# Mutating a nanobody against an anti-sigma factor antagonist

The target was an anti-sigma factor antagonist from Bacillota, a member of a protein family that helps regulate bacterial transcription. Its site was a largely helical face, with a hydrophobic middle bordered by serines and basic side chains.

Target sequence: MENGANYKVRGTVLYALMPKEVDHHSSQEMKLGIAEARGKRKVTRLVFDFSKTDFMDSSGIGMILGRYKEMAAVGGEVFVKDASPRVKKILEMSGIYRIVQSWDGQNEERGR

Starting nanobody (VHH): EVQLVESGGGLVQAGGSLRLSCVASGITLENKILAWYRQPPGNERDWVATIWEDLTIYADSVKGRFTVSRDNAKNTLYLQMNSLEPEDTATYYCWDADNDIWGQGTLVTVSS

All structures and binding effects here were computed rather than measured, and may be mistaken. Residues are numbered sequentially along each chain, without an antibody scheme.

In the starting model, the binder's Ile33, Trp52 and Trp95 lay along the target's surface from Ser58 to Ala72, while its Trp47 and Ile57 covered the stretch from Met93 to Ile99. Binder Asp60 and Asp98 formed salt bridges with target Arg98 and Lys69, respectively. Each design was made from, and compared with, the best one so far, here called the parent sequence.

## 1. Tyr58→Gln

The binder's Tyr58, in CDR2, only grazed target Arg98. The glutamine variant was predicted to bind about as well as the parent sequence, which was retained. Gln58 made a backbone hydrogen bond to Arg98, a contact that needs no particular side chain and apparently added little.

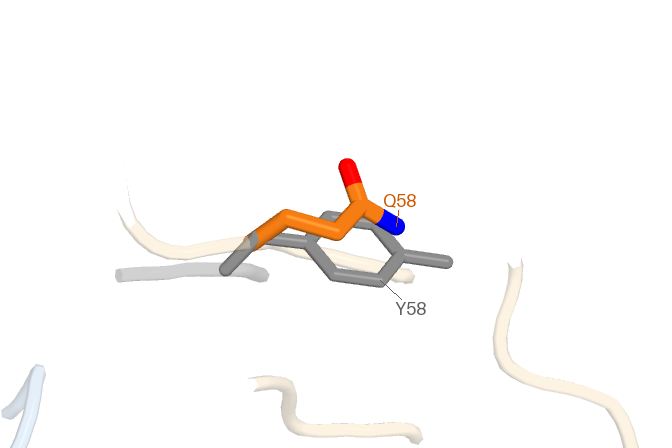
Tyr58→Gln, with the old side chain gray and the new one orange; target residues are blue in close-ups, though none is near enough to appear here. Dashes in these pictures mark polar contacts in a single prediction; the text goes by what most predictions agree on, which may be fewer bonds.

## 2. Trp95→Met

Trp95, in CDR3, rested against target Ser58, Ile61, Gly62 and Leu65. Swapping in methionine severely impaired predicted binding, and the binder could no longer be placed reliably. A glycine leaves a shallow hollow on a helix, which a broad, rigid indole probably covered better than a thin, flexible chain could.

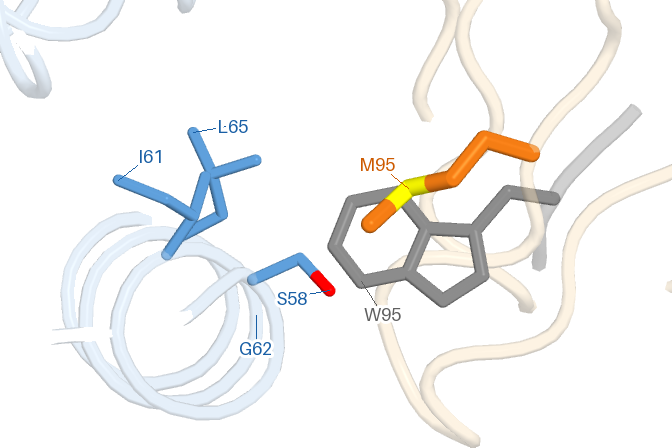
Trp95→Met beside target Ser58, Ile61, Gly62 and Leu65.

## 3. Tyr58→Val

The binder was altered by putting valine in place of Tyr58, at the fringe of target Arg98. Its modelled grip stayed about the same, and the mutation was not kept. Val58 made a backbone hydrogen bond to Arg98, and binder Asp100 settled against target Ser58. The aromatic ring seemed dispensable in this background.

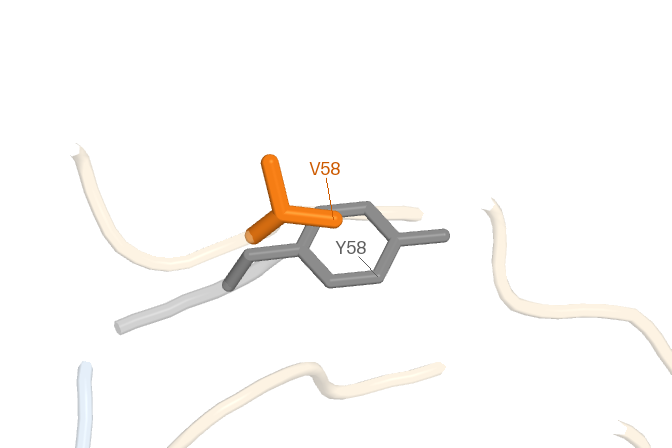
Tyr58→Val, with no target residue close enough to draw.

## 4. Ile57→Asn/Asp100→Leu

Ile57, in CDR2, lay against target Arg98 and Ile99, while Asp100, in CDR3, brushed target Ser58 and Ser59. With asparagine and leucine installed, the design was expected to be a far inferior binder, and it had no dependable pose. A polar amide would plausibly suit Ile99 and the aliphatic stem of Arg98 poorly, but the leucine may have contributed too.

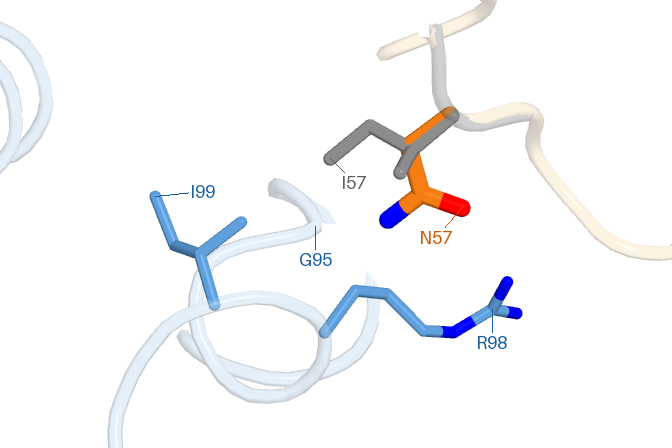
Ile57→Asn, laid onto the earlier design's pose, with target Gly95, Arg98 and Ile99.

## 5. Ala97→Tyr/Asp98→Arg

In CDR3, Ala97 just reached target Gly62 and Leu65, and Asp98 paired with target Lys69. The double mutant was predicted to bind much less strongly. Its placement was too uncertain to read contacts from, but arginine would put a like charge beside Lys69, and tyrosine might crowd the helix. Either could have caused the loss.

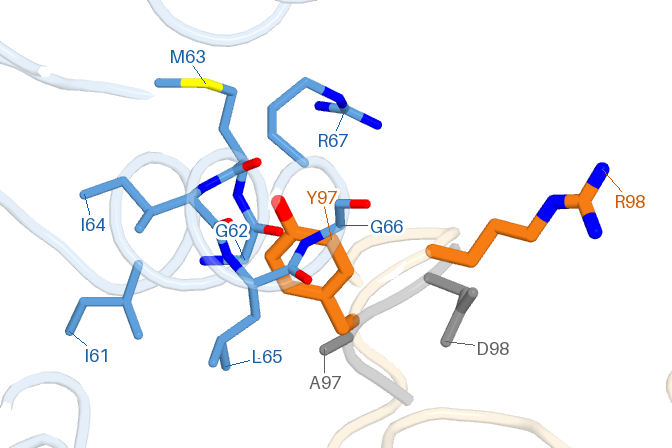
Ala97→Tyr/Asp98→Arg, laid onto the earlier design's pose, against target residues Ile61 through Arg67.

## 6. Ile33→Val/Trp95→Ser

Ile33, in CDR1, touched target Leu65 and Lys69, next to the patch from Ser58 to Leu65 covered by binder Trp95. With valine and serine there, the variant was expected to bind less avidly than the parent sequence. No convincing complex emerged. Both mutations removed nonpolar surface, a likely cost, although the contacts did not explain why the drop was milder than with Trp95→Met.

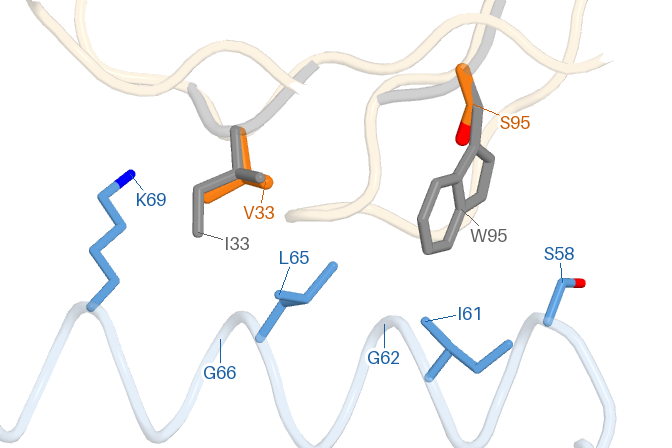
Ile33→Val/Trp95→Ser, laid onto the earlier design's pose, with target Ser58, Ile61, Gly62, Leu65, Gly66 and Lys69.

## 7. Asn99→Asp

Asn99, in CDR3, had no lasting contact with the target. Introducing aspartate boosted predicted binding, and this design became the parent sequence. Asp99 made no steady contact either, but the binder's framework Trp102 gained a hydrogen bond to target Ser58. The carboxylate may have adjusted the loop's conformation, or complemented the site's basic residues from a distance.

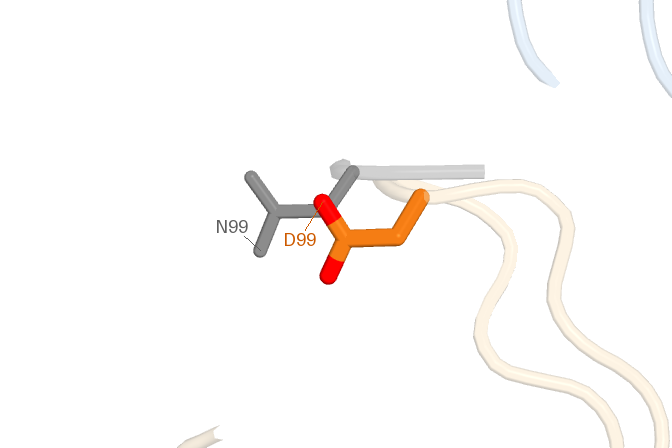
Asn99→Asp, with no target residue within drawing distance.

## 8. Ile33→Val

The binder lost a single methyl group from Ile33, which had leaned on target Leu65 and Lys69. Its computed grip loosened, so isoleucine stayed.

The pose shifted, bringing Val33 onto target Ile61 and Leu65. Binder Tyr37 met target Met93 and hydrogen-bonded to its backbone, while binder Thr50 bonded to the backbone of target Ser94. In exchange, the binder gave up backbone hydrogen bonds from Asn31 to target Lys69 and from Trp47 to target Met93, as well as Trp52's contact with target Tyr68. The shorter side chain presumably filled the interface less well, and the new contacts did not make up the difference.

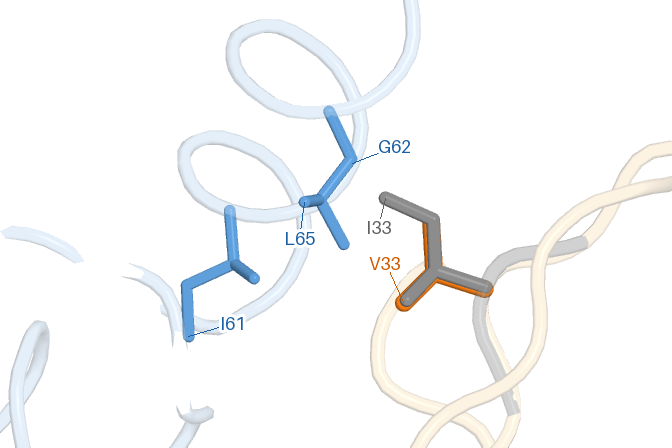
Ile33→Val, with the old binder laid onto the new pose, near target Ile61, Gly62 and Leu65.

## 9. Trp95→Tyr/Asp100→Ser

Binder Trp95 still covered target Ser58, Ile61, Gly62 and Leu65. Binder Asp100 now sat against target Ser58 and Ser59, hydrogen-bonding to the former. With tyrosine and serine in place, the design was predicted to be a much poorer binder, and its orientation was unresolved. A smaller aromatic ring may have been no substitute for the indole, though losing the aspartate could also have mattered.

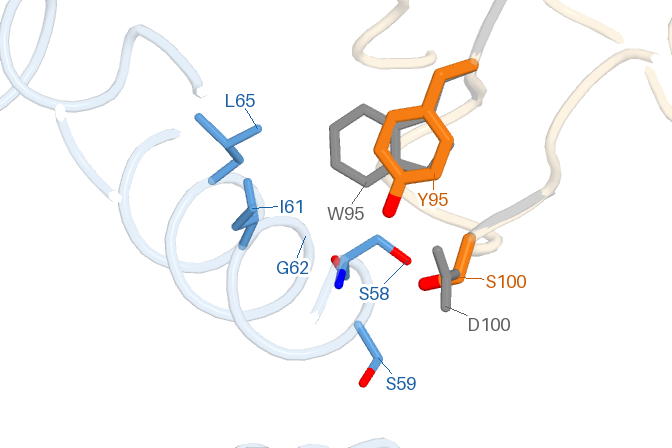
Trp95→Tyr/Asp100→Ser, laid onto the earlier design's pose, with target Ser58, Ser59, Ile61, Gly62 and Leu65.

## 10. Leu55→Glu

Leu55, in CDR2, made glancing contact with target Tyr68 and Ile99. The glutamate variant was computed to bind less strongly. Glu55 found no stable partner, probably because a carboxylate prefers water to these largely nonpolar neighbours. Added negative charge was evidently not helpful everywhere.

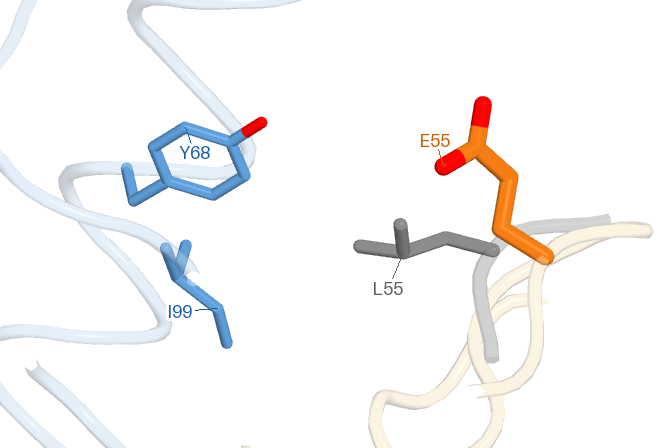
Leu55→Glu beside target Tyr68 and Ile99.

## 11. Tyr58→Leu

In this parent sequence, binder Tyr58 made a backbone hydrogen bond to target Arg98. The leucine variant was predicted to bind far less avidly, and no trustworthy pose was found. Glutamine and valine had been tolerated here, albeit before Asn99→Asp, and the contacts did not account for the difference.

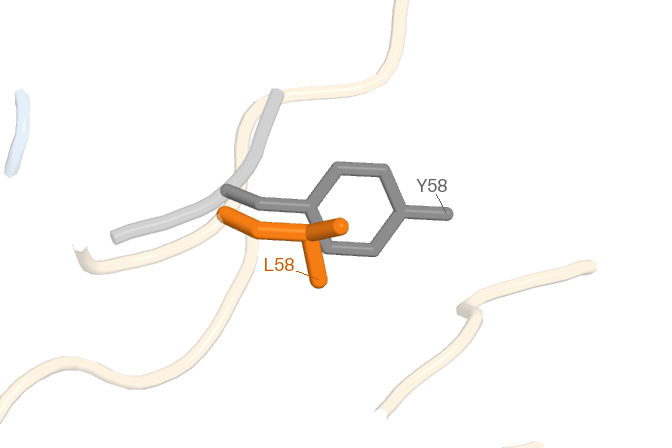
Tyr58→Leu, with no target residue near enough to show.

## 12. Ala97→Ile/Asp100→Asn

CDR3 was altered at Ala97, which skimmed target Gly62 and Leu65, and at Asp100, which engaged target Ser58 and Ser59. The binder's predicted grip tightened greatly, and this design became the parent sequence.

The binder moved on the target. Ile97 lodged against target Ser94, Asn100 kept no regular contact, and binder Ile33 left target Lys69 for Ile61. Binder Tyr37 and Thr50 hydrogen-bonded to the backbones of target Met93 and Ser94, while the binder's Asn31 and Trp47 lost their backbone bonds to target Lys69 and Met93.

Ile33→Val had produced a similar rearrangement with weaker predicted binding, so the new hydrogen bonds were unlikely to be the whole explanation. Isoleucines at both 33 and 97 may have filled the shifted interface better, or neutralizing Asp100 may have freed the loop to move. Neither mutation was tested alone.

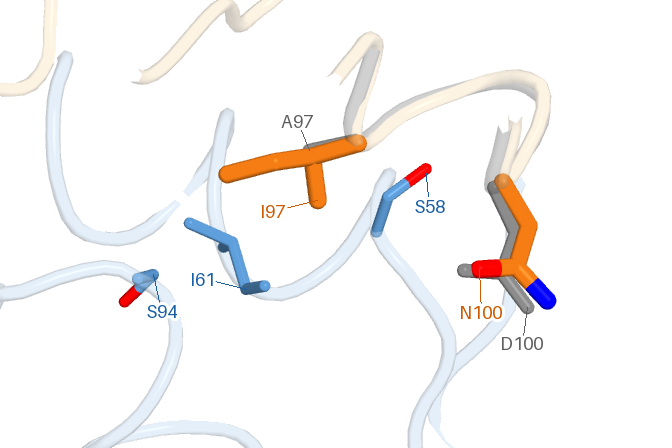
Ala97→Ile/Asp100→Asn, with the old binder laid onto the new pose, near target Ser58, Ile61 and Ser94.

## 13. Ile33→Trp

Binder Ile33 now nestled against target Ile61 and Leu65. With tryptophan installed, the design was expected to be a far inferior binder, and it lacked a well-defined pose. The indole was probably too large for the space. Together with the earlier valine result, this suggested a narrow size preference at position 33.

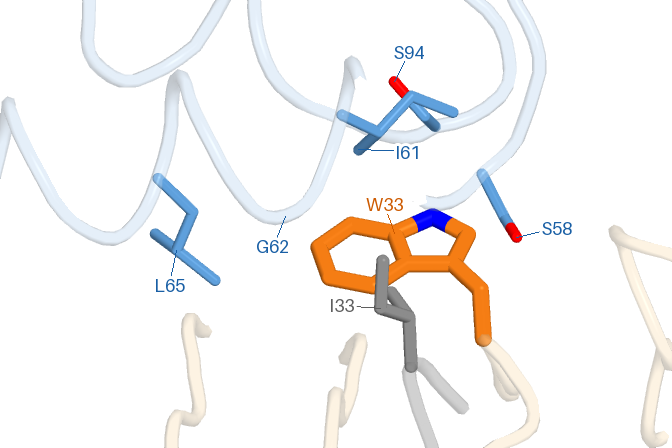
Ile33→Trp among target Ser58, Ile61, Gly62, Leu65 and Ser94.

## 14. Ile33→Val/Asp98→Arg

Binder Ile33 contacted target Ile61 and Leu65, and in the shifted pose binder Asp98 hydrogen-bonded to target Ser58. The variant with valine and arginine was predicted to bind much less strongly.

Val33 touched target Ser58 and Ile61 but not Leu65, and the new arginine lay against Ser58 without the hydrogen bond. Binder Trp52 picked up target Gly62, but both it and Leu55 stopped packing against target Lys69. The lost packing and the lost polar contact probably shared the cost.

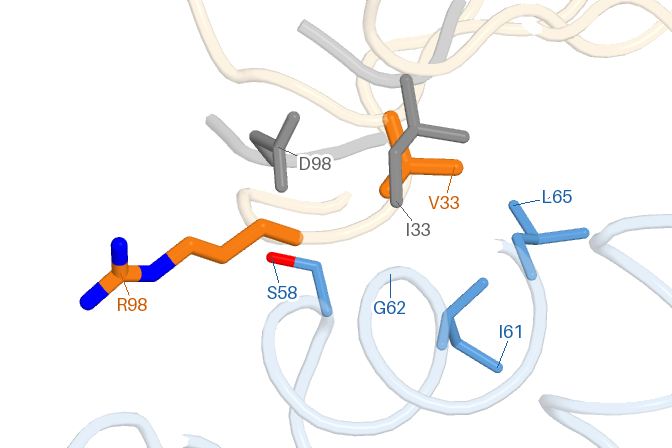
Ile33→Val/Asp98→Arg with target Ser58, Ile61, Gly62 and Leu65.

## 15. Ile97→Leu/Asp98→Leu

Binder Ile97 rested on target Ser94, beside Asp98 and its hydrogen bond to target Ser58. With leucine at both positions, the variant was expected to bind far less avidly than the parent sequence.

Leu97 reached both serines, and Leu98 lay against Ser58 with a backbone hydrogen bond, so the contacts alone did not explain the loss. Covering a serine hydroxyl with hydrocarbon may have been unfavorable, as may giving up isoleucine's stiffer, β-branched shape.

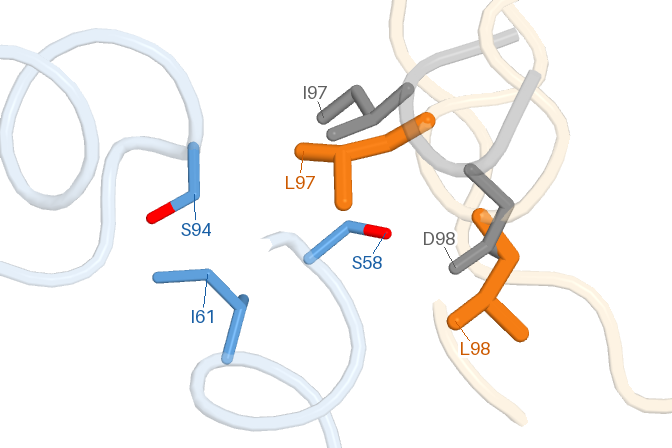
Ile97→Leu/Asp98→Leu with target Ser58, Ile61 and Ser94.

## 16. Trp52→Tyr/Asp98→Asn

Trp52, in CDR2, spanned target Leu65, Gly66 and Lys69, while binder Asp98 bonded to target Ser58. Swapping in tyrosine and asparagine left predicted binding essentially unaltered, and the parent sequence was kept. Tyr52 held only Leu65, and Asn98 scarcely reached Ser58. Keeping an aromatic ring at one position and a small polar group at the other was apparently enough.

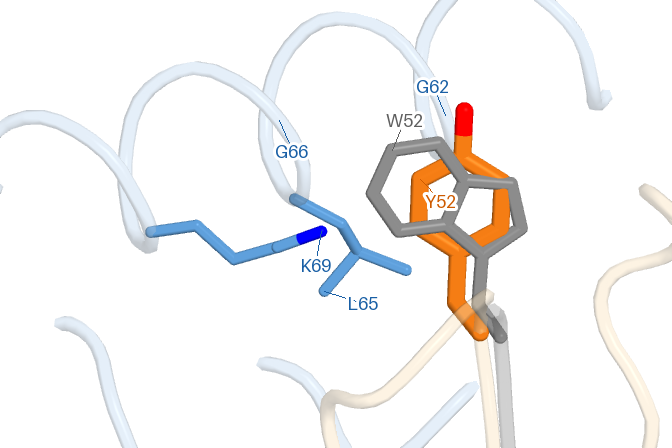
Trp52→Tyr against target Gly62, Leu65, Gly66 and Lys69.

## 17. Leu55→Trp/Tyr58→Leu

CDR2 was altered at Leu55, now seated against target Leu65, Tyr68 and Lys69, and at Tyr58, which brushed target Arg98. The modelled grip loosened sharply. Trp55 kept Tyr68 and Lys69 but lost Leu65, while Leu58 remained peripheral. The indole may have fitted poorly, but Tyr58→Leu alone had been very costly in the previous parent sequence and could have been responsible here too.

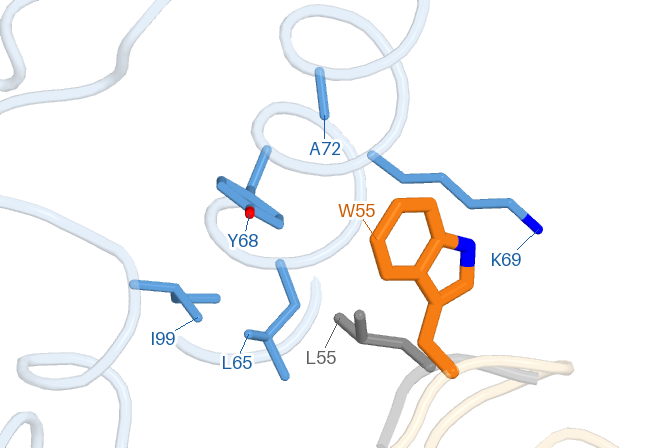
Leu55→Trp with target Leu65, Tyr68, Lys69, Ala72 and Ile99.

## The final design and what the target wants

The best design overall was design 12, which carried Ala97→Ile/Asn99→Asp/Asp100→Asn and was predicted to bind far better than the starting nanobody.

Final sequence: EVQLVESGGGLVQAGGSLRLSCVASGITLENKILAWYRQPPGNERDWVATIWEDLTIYADSVKGRFTVSRDNAKNTLYLQMNSLEPEDTATYYCWDIDDNIWGQGTLVTVSS

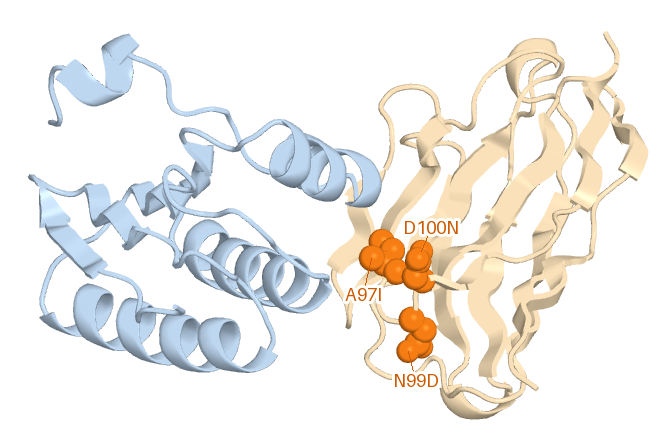
The whole final complex, with the target pale blue, the binder pale orange and the side chains that differ from the start as orange spheres.

The predictions favored a closely fitted hydrophobic centre. The binder's Ile33 lay on target Ile61 and Leu65, its Trp95 on Met93, its Ile97 on Ser94, and its Trp47 across Ser94, Gly95 and Arg98. From CDR2, Trp52 and Leu55 covered the target helix around Leu65 and Lys69, and Ile57 met target Arg98 and Ile99.

Around that centre they favored acidic and polar groups. Binder Glu53 and Asp54 paired with target Lys69, and binder Asp60 with target Arg98. The binder's Tyr37 and Thr50 bonded to the target backbone, and its Asp98 to target Ser58. Of these, only Asp98 was ever varied.

For this face, then, the models preferred a binder with isoleucine at 33, tryptophan at 95 (tested only in the earlier pose), an aromatic ring at 52, aliphatic side chains at 55 and 57, a small polar residue at 98, aspartate at 99, and Ile97 together with Asn100. They argued against resizing position 33, shrinking 95, and placing glutamate at 55 or leucine at 58. On the weaker evidence of paired mutations, they also disfavored asparagine at 57 and arginine or leucine at 98.